Scientist: How does a nanobody grip a surface where greasy and aromatic side chains lie among charges and exposed backbone? The target is an alpha-glucosidase C-terminal domain-containing protein from Eubacteriales.

Target: MFLNKKLIELRKNEDVIAYGDYIQLLEDHPKVYAYERNYNGEKLLVINNFYGEECLVDLSKEIEGLENYNKSILISNYKDSTLDLLNLKLRPYESIVYKLEK

Starting nanobody: QVQLQESGGGLVQAGGSLRLSCAASGRTPPIYSMAWFRQTPGKEREFVAAIFFIEMGPLYADSVKGRLTISRGNAKNTVSLQMNVLKPDDTAVYYCAAGLRFSSPGPSYWGQGTQVTVSS

Here is the predicted structure of the unmutated complex.
């Protein structure tokens, strides 16, 4: 089984996961890969460092009005991932799912 | 422990197709994502494609967009990589990897790799 109880519950409770539109972000970045999902004013941001070195990312150019969102972390493979999306430092293989709400 | 087994590699002429599979077995803890990486001799492993099991939205490296497709496989606990319009530059050992929550640094499990060779 690829999913656990927590992941299944998130899928049930988050409309943006079920119905959100898909847009790939950071298309020019050589090592960091991201996409967003959008539904009814809510945004899911999935961002991944797929390499073994630290990468710095500024998402303000990818997401208009980024400062106007309330930000929270739904999933991370690190315990202490940052909410600072203007100076996002992704550690080796760091993978984060953010929820953005207005 | 999770064991990942790749299959489906081989020799193919440019423009051809291959389908890679990765099967997860053993004691399977919750897996958040699975990915394909590839490596040529003397170079670092590079990202190819990833799938996320909550919403199944894929991510692809720019060099493979439109040609490679990652998906859940037909068999239980498998993912696959459909590889179309293959180029000599796609020649590499392809590794399956699985990510677990709170797993750092990097993917928690790697397969042993399967060779893909694309002749001109």
């Amino acid at each position: 089984m690829f999913l656990n109880k927590k992941l299944i519950e998130l899928r049930k409770n988050e409309d943006v996961i079920a119905y959100g539109d898909y847009i790939q972000l950071l298309e020019d970045h050589p090592k960091v890969y991201a996409y967003e999902r959008n539904y009814n004013g809510e945004k899911l941001l999935v961002i991944n460092n797929f390499y073994g070195e630290e990468c710095l990312v500024d998402l303000s150019k990818e997401i208009e009005g980024l400062e106007n969102y309330n930000k929270s972390i739904l999933i991370s493979n690190y315990k202490d991932s940052t909410l600072d999306l203007l100076n996002l430092k992704l550690r080796p293989y760091e993978s984060i799912v953010y929820k953005l709400e207005k | 422990q999770v064991q990942l087994q790749e299959s489906g590699g081989g020799l193919v002429q440019a423009g051809g197709s291959l389908r890679l599979s990765c099967a997860a077995s053993g004691r399977t803890p919750p897996i958040y994502s699975m990915a394909w990486f590839r490596q040529t001799p003397g170079k670092e492993r590079e990202f190819v494609a990833a799938i996320f099991f909550i919403e199944m939205g894929p991510l692809y490296a720019d060099s493979v967009k439109g040609r490679l497709t990652i998906s859940r496989g037909n068999a239980k606990n498998t993912v696959s990589l459909q590889m179309n319009v293959l180029k000599p530059d796609d020649t590499a050992v392809y590794y399956c990897a699985a990510g677990l929550r709170f797993s750092s640094p990097g993917p928690s499990y790697w397969g042993q790799g399967t060779q893909v060779t694309v002749s001109s």

Colleague: It has to bury the greasy parts without stranding polar groups. At the start, its CDR1 lies by the target's N-terminus, CDR2 spans helix residue R11 and strand residue Y35, the framework covers target F50 and Y51, and CDR3 reaches target N77. Numbering is sequential along each chain. All structures and binding changes here are computed, without confirmation by measurement.

Scientist: What does R101V+F102W do in CDR3?

Colleague: It is predicted to boost binding and becomes the reference, our best design so far. R101 only grazes the target, whereas valine packs against target I75. W102 keeps phenylalanine's contact with target K79 and adds a backbone hydrogen bond to S76. A small hydrophobe plausibly suits I75, but the mutations share the credit.

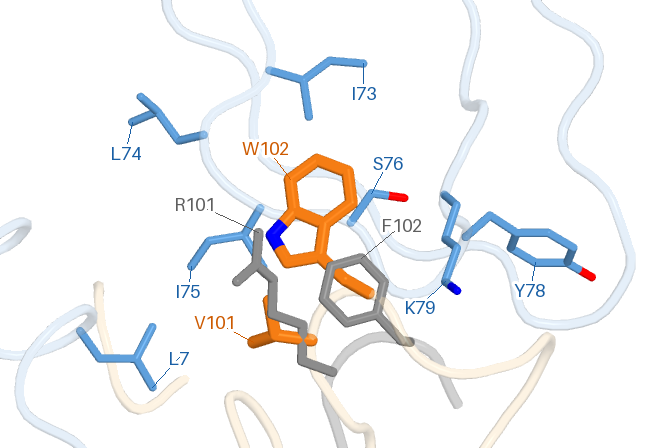
R101V+F102W near target I75, S76 and K79, with old side chains gray, new ones orange and target residues blue. These views use one predicted model apiece and draw its polar contacts as dashes; the discussion ignores those that don't recur across predictions.

Scientist: And F52P+F53Q in CDR2?

Colleague: This is predicted to diminish binding sharply. In the reference, F52 rests on target Y35, V46 and N48, while F53 brushes L3 and R11. The mutant has no reliable modelled placement, so I can only suspect lost packing or proline's constraint on the loop.

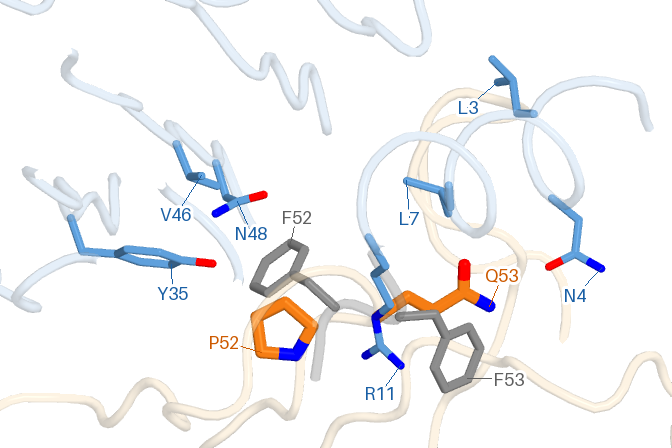
F52P+F53Q near target R11, Y35, V46 and N48.

Scientist: What about G57V+P105L?

Colleague: The pair is predicted to diminish binding. In CDR2, valine adds packing on target Y22 and Y35, but neighboring P58 loses its backbone hydrogen bond to Y22. In CDR3, leucine gives up proline's contact with target Y78, and W102 leaves S76 and K79. Those losses may outweigh the gain.

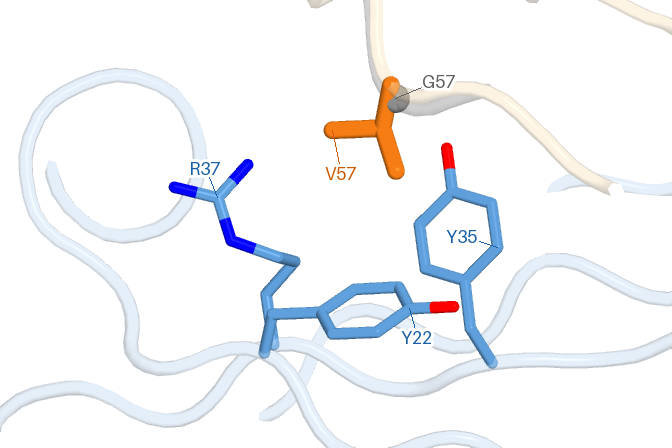
G57V beside target Y22, Y35 and R37.

Scientist: How does M34I+I54V compare?

Colleague: Predicted binding is essentially unchanged, so the reference stays. Neither residue at CDR1 position 34 holds a steady contact. In CDR2, V54 still packs on target R11 and I75 and adds L7, while binder F53 takes over the backbone hydrogen bond to R11. A smaller branched hydrophobe seems tolerated.

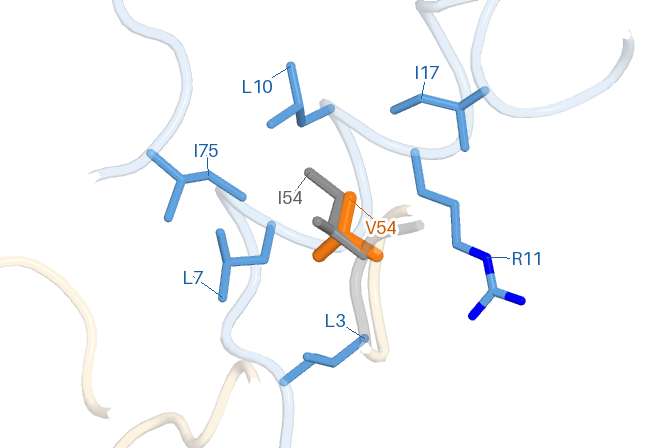
I54V among target L7, R11 and I75.

Scientist: What happens with Y32F+P105L?

Colleague: It is predicted to diminish binding greatly. CDR1's Y32 hydrogen-bonds to target S95. Phenylalanine, lacking the hydroxyl, loses that bonding, though it packs on target L7 and I75. L105 again abandons target Y78. The hydroxyl may matter in this reference, but its effect isn't isolated.

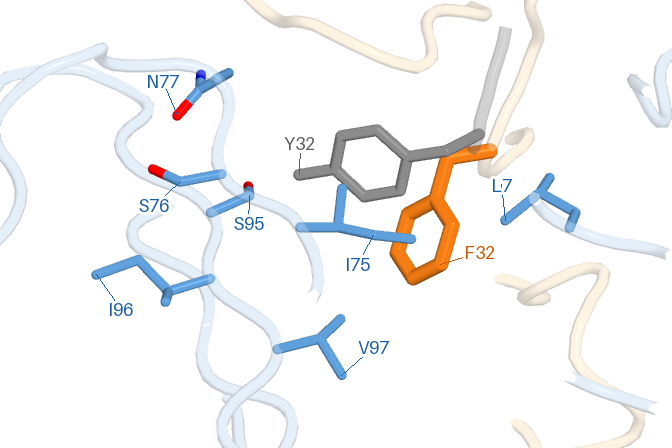
Y32F near target L7, I75 and S95.

Scientist: And F52L+G99I?

Colleague: These are predicted to boost binding, and both carry forward. Leucine only skims target Y35, V46 and N48, where phenylalanine packs closely, but I99 gives CDR3 a contact with target N77 that glycine lacks. Binder Y32 trades its side-chain bond to target S95 for one to N48, and framework E44 gains a salt bridge with target K31. The benefit may lie in this wider resettling.

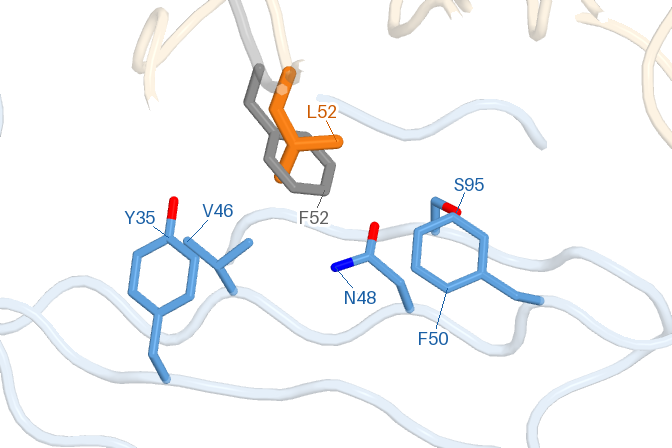
F52L beside target Y35, V46 and N48.

Scientist: What comes of E55D+S108P?

Colleague: This design is predicted to boost binding and replaces the reference. The shorter acid in CDR2 keeps the hydrogen bond to target Y35 and the salt bridge with R37. In CDR3, proline packs on target Y93, where serine has no lasting contact. Proline rings often sit well on aromatics, and both residues might reduce flexibility.

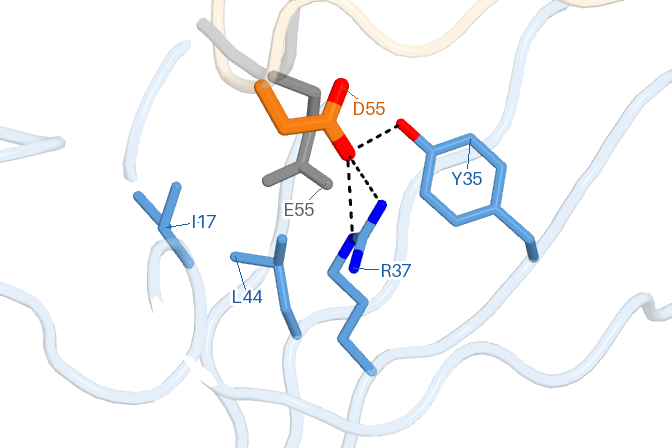
E55D beside target Y35 and R37.

Scientist: How about P29D+M34V+F53G+S103T?

Colleague: Together they are predicted to boost binding, giving a new reference. In CDR1, D29 hydrogen-bonds to target N4 through side chain and backbone, where proline makes no steady contact, and V34 adds target M1 to methionine's contact with F2. G53 sheds the ring's packing on target F2 and L3 but keeps the backbone bond to R11. T103 loses serine's backbone bond to target N77. A better fit around the target's N-terminus may compensate.

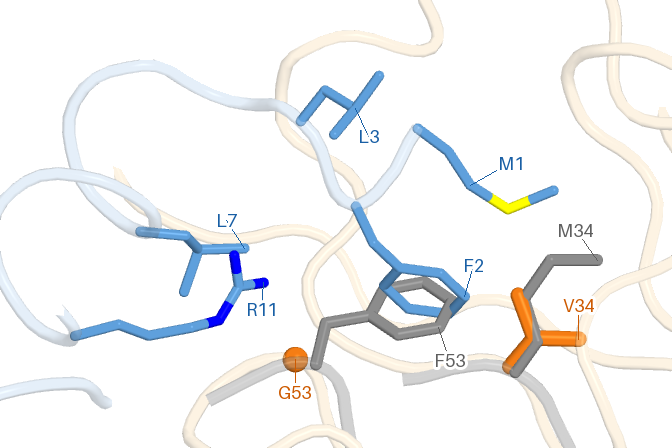
F53G and M34V near target M1, F2, L3 and R11.

Scientist: What does S104D+P105D do in CDR3?

Colleague: It is predicted to diminish binding. D104 forms a salt bridge with target K79, which serine doesn't engage, and D105 trades proline's packing on target N77 for a backbone bond to Y78. Meanwhile, binder D29 loses its backbone bond to target N4. The new ion pair may not repay the cost of stripping water from the charges.

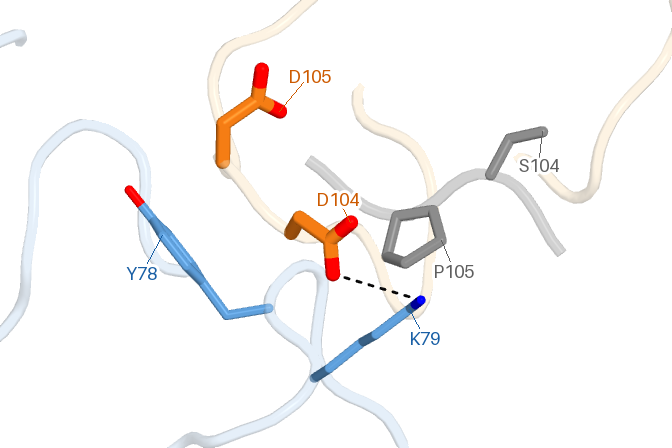
S104D+P105D near target Y78 and K79, with the old binder laid onto the new pose.

Scientist: And M56N+S104D?

Colleague: That too is predicted to diminish binding. D104 again pairs with target K79. In CDR2, methionine packs on target F2 and R11, whereas the shorter, polar asparagine only brushes M1 and R11. Lost hydrophobic cover is a plausible cause, though D104 may contribute.

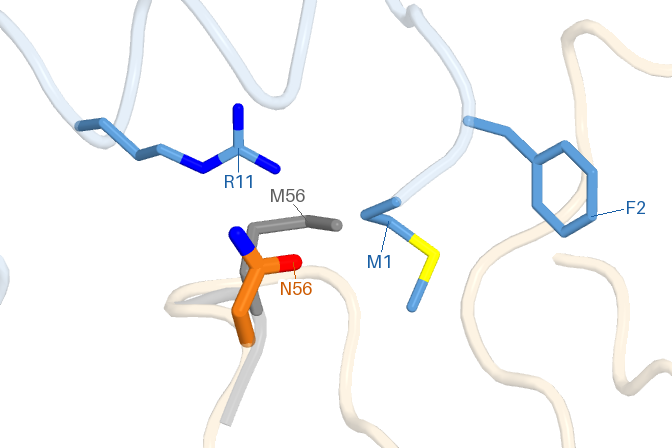
M56N near target M1, F2 and R11.

Scientist: What about D29Y+L100F?

Colleague: These are predicted to diminish binding severely. Tyrosine loses aspartate's hydrogen bonds to target N4 and merely grazes M1. In CDR3, F100 loses even leucine's faint contact with target N77. The nanobody shifts, and its F37 leaves target F50. Neither ring seems to find a useful seat.

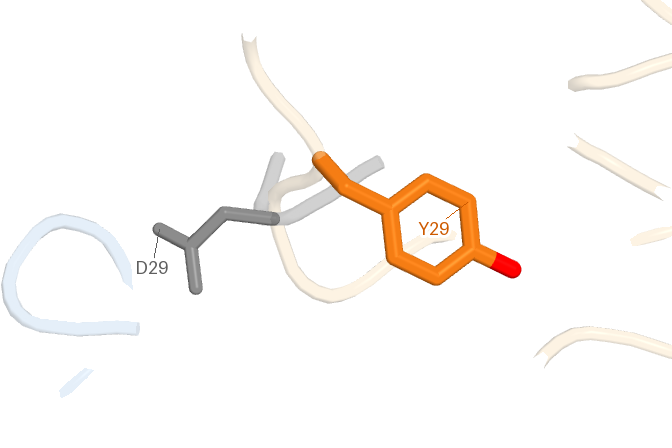
D29Y, with the old binder laid onto the new pose and no target residue close enough to draw.

Scientist: How does I99M+P105Y fare?

Colleague: The combination is predicted to diminish binding. Methionine reaches target F50 and Y93 instead of N77, and tyrosine only skims target Y78. Both CDR3 positions thus give up packing on target N77, which the new aromatic contacts may not replace.

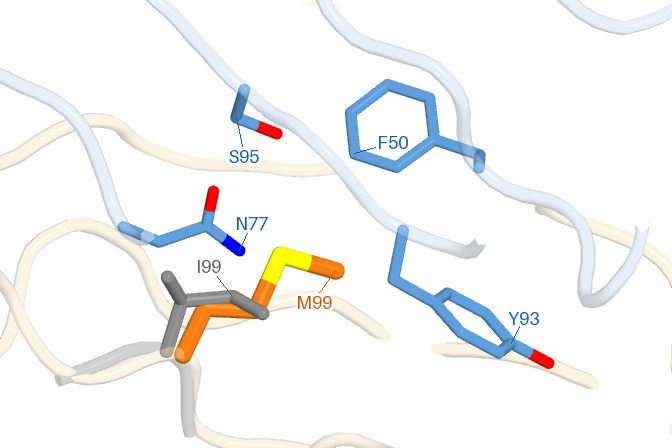
I99M among target F50, N77 and Y93.

Scientist: And P30E+P105D?

Colleague: Binding is predicted to stay about level, and the reference stands. CDR1 position 30 only brushes target N4 either way. D105 leaves target N77 and grazes Y78, while binder Y32 gains packing on target L7, S95 and V97. P105 therefore looks replaceable, at least in this pairing.

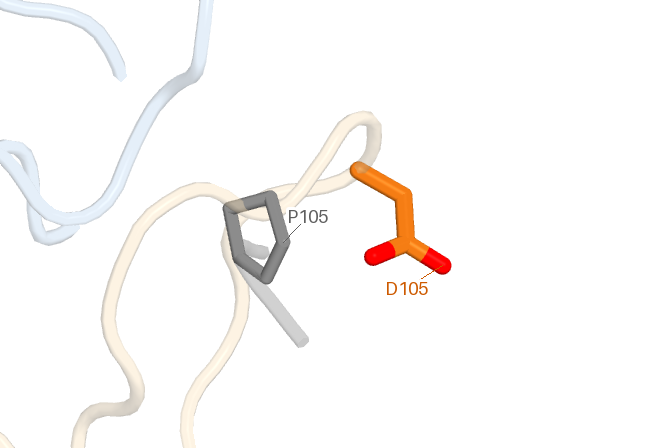
P105D, with the old binder laid onto the new pose and no target residue close enough to draw.

Scientist: What happens with D29Y+I51G+L59F+G106W?

Colleague: This set is predicted to diminish binding heavily. In CDR2, F59 spreads beyond leucine's partners, target Y35 and F50, onto Y33, A34 and V46. But Y29 loses target N4, G51 loses F2, and W106 loses glycine's backbone bonds to target N77. The nanobody shifts. Glycine may permit a close CDR3 approach that tryptophan cannot, though the blame can't be divided.

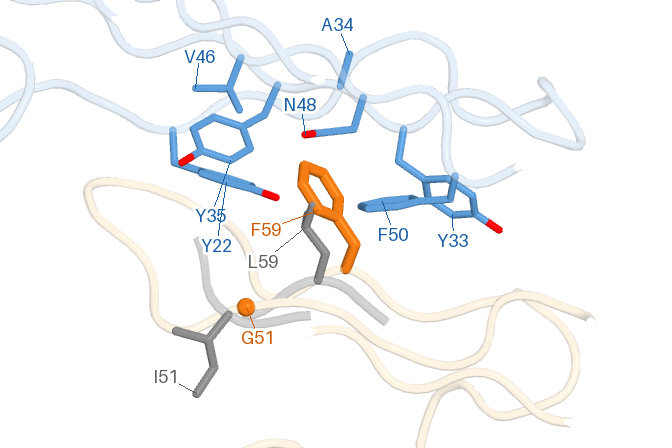
L59F and I51G, with target Y33, Y35, V46 and F50.

Scientist: What about L59D+V101T?

Colleague: It is predicted to diminish binding drastically, leaving no dependable modelled complex. In the reference, L59 lies on target Y35 and F50, and V101 on target I75 and N77. Putting a charge and a hydroxyl into these largely greasy contacts is probably costly.

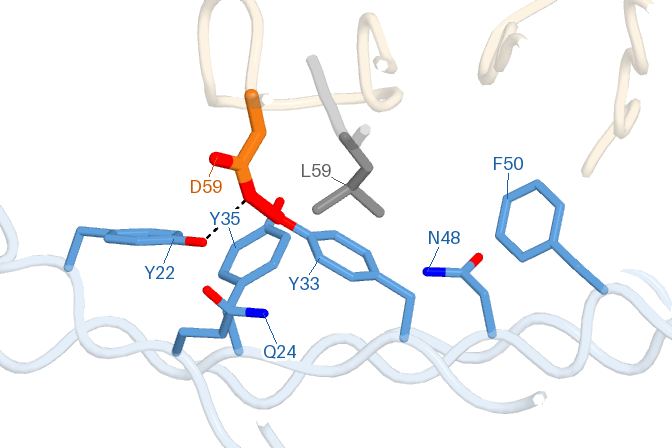
L59D near target Y33, Y35 and F50.

Scientist: And D29T+S33N+G53P+D55Y?

Colleague: These are predicted to diminish binding steeply, with the nanobody repositioned. N33 hydrogen-bonds to target N48 and S95, where serine only grazes F2. However, T29 loses target N4, and P53 trades the backbone bond to target R11 for packing on L7. Y55 contacts target R11 and R37 but forfeits the salt bridge and the bond to Y35. The new contacts seem poor substitutes for those polar anchors.

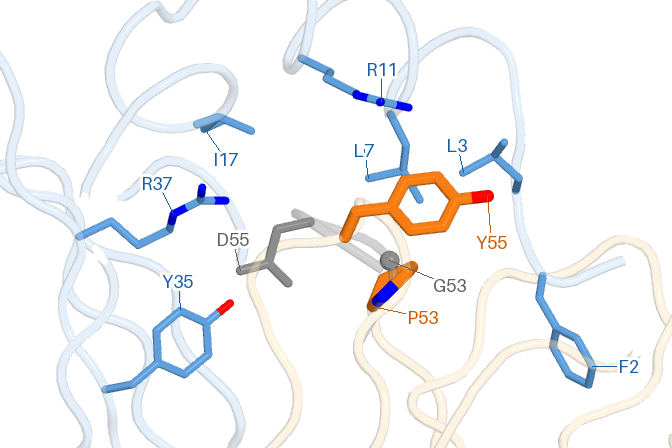
D55Y and G53P near target L7, R11, Y35 and R37.

Scientist: What does L52N+L59F do?

Colleague: The pair is predicted to diminish binding. Asparagine replaces leucine's packing on target Y35 with a hydrogen bond, and F59 again covers more of the target's strands. Yet framework E44 loses target K31 and Y51. Position 52 may prefer a hydrophobe, or the larger ring may disturb the fit.

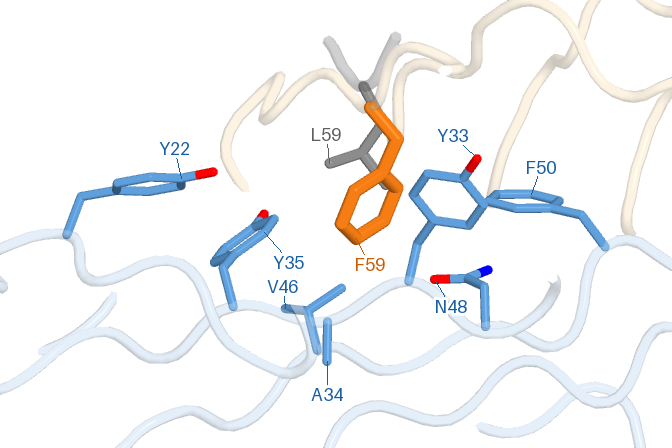
L59F against target Y33, Y35, V46 and F50.

Scientist: How about I54M+W102Q?

Colleague: It is predicted to diminish binding by a wide margin. Methionine keeps target I17 and I75 and adds L7, but loses L10 and V97. In this reference, W102 covers target N4, K6, L7, L10 and I75, whereas glutamine makes only a backbone bond to S76. Binder G53 and D55 also lose hydrogen bonds to target R11 and Y35. Uncovering the patch between helix and strand probably hurts.

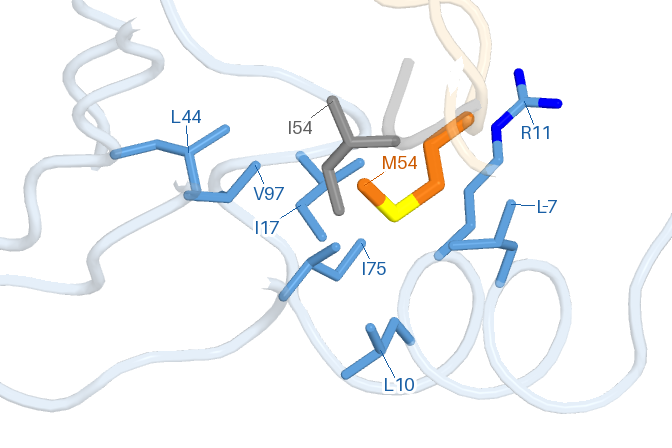
I54M among target L7, L10, I17, I75 and V97.

Scientist: And D29N+S33G?

Colleague: This is predicted to diminish binding. Although similar in shape to aspartate, asparagine doesn't keep the hydrogen bonds to target N4, and glycine loses serine's light touch on target F2. Aspartate's charge may strengthen that bonding, or glycine may loosen CDR1.

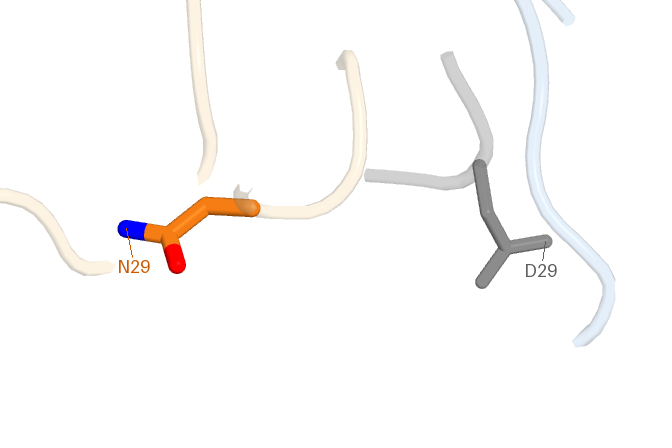
D29N, with the old binder laid onto the new pose and no target residue close enough to draw.

Scientist: Which design is best overall?

Colleague: The one carrying P29D+M34V+F52L+F53G+E55D+G99I+R101V+F102W+S103T+S108P. It is predicted to bind far better than the start, with a confidently modelled interface.

Final nanobody: QVQLQESGGGLVQAGGSLRLSCAASGRTDPIYSVAWFRQTPGKEREFVAAILGIDMGPLYADSVKGRLTISRGNAKNTVSLQMNVLKPDDTAVYYCAAILVWTSPGPPYWGQGTQVTVSS

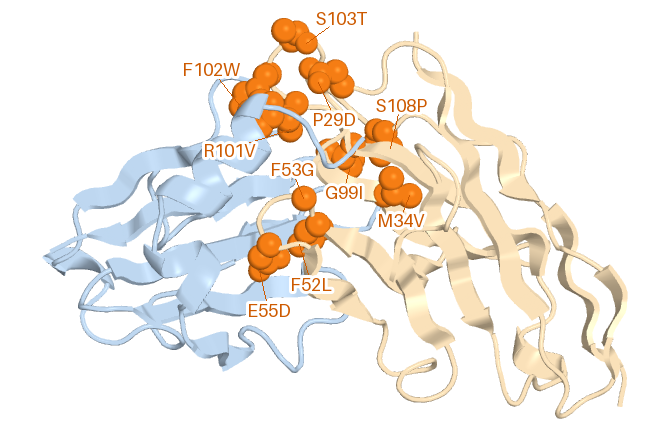
The final complex, with the target pale blue, the binder pale orange and side chains that differ from the start as orange spheres.

Scientist: So what does this target want from a binder?

Colleague: The predictions favor hydrophobic cover edged by well-placed polar anchors, although the mutations come in groups, so individual preferences are inferences. Around target L10 and I75, they favor a branched hydrophobe at binder position 54, valine at 101 and tryptophan at 102. Binder L52 and L59 cover target Y35, while F37, F47 and P108 meet the aromatic patch of target F50, Y51 and Y93. Binder V34, I51 and M56 gather around target F2, and I99 rests on target N77.

For anchors, they favor aspartate at binder position 29 facing target N4, and an acid at 55 facing Y35 and R37. Glycines at binder 53 and 106 offer backbone bonds to target R11 and N77, and tyrosine is worth retaining at binder 32.

They disfavor designs with polar replacements at binder 52, 56, 59 or 102, or with bulky rings at 29, 55 or 106. An extra salt bridge to target K79, or broader aromatic packing from binder 59, brings no predicted gain in designs that lose established contacts elsewhere.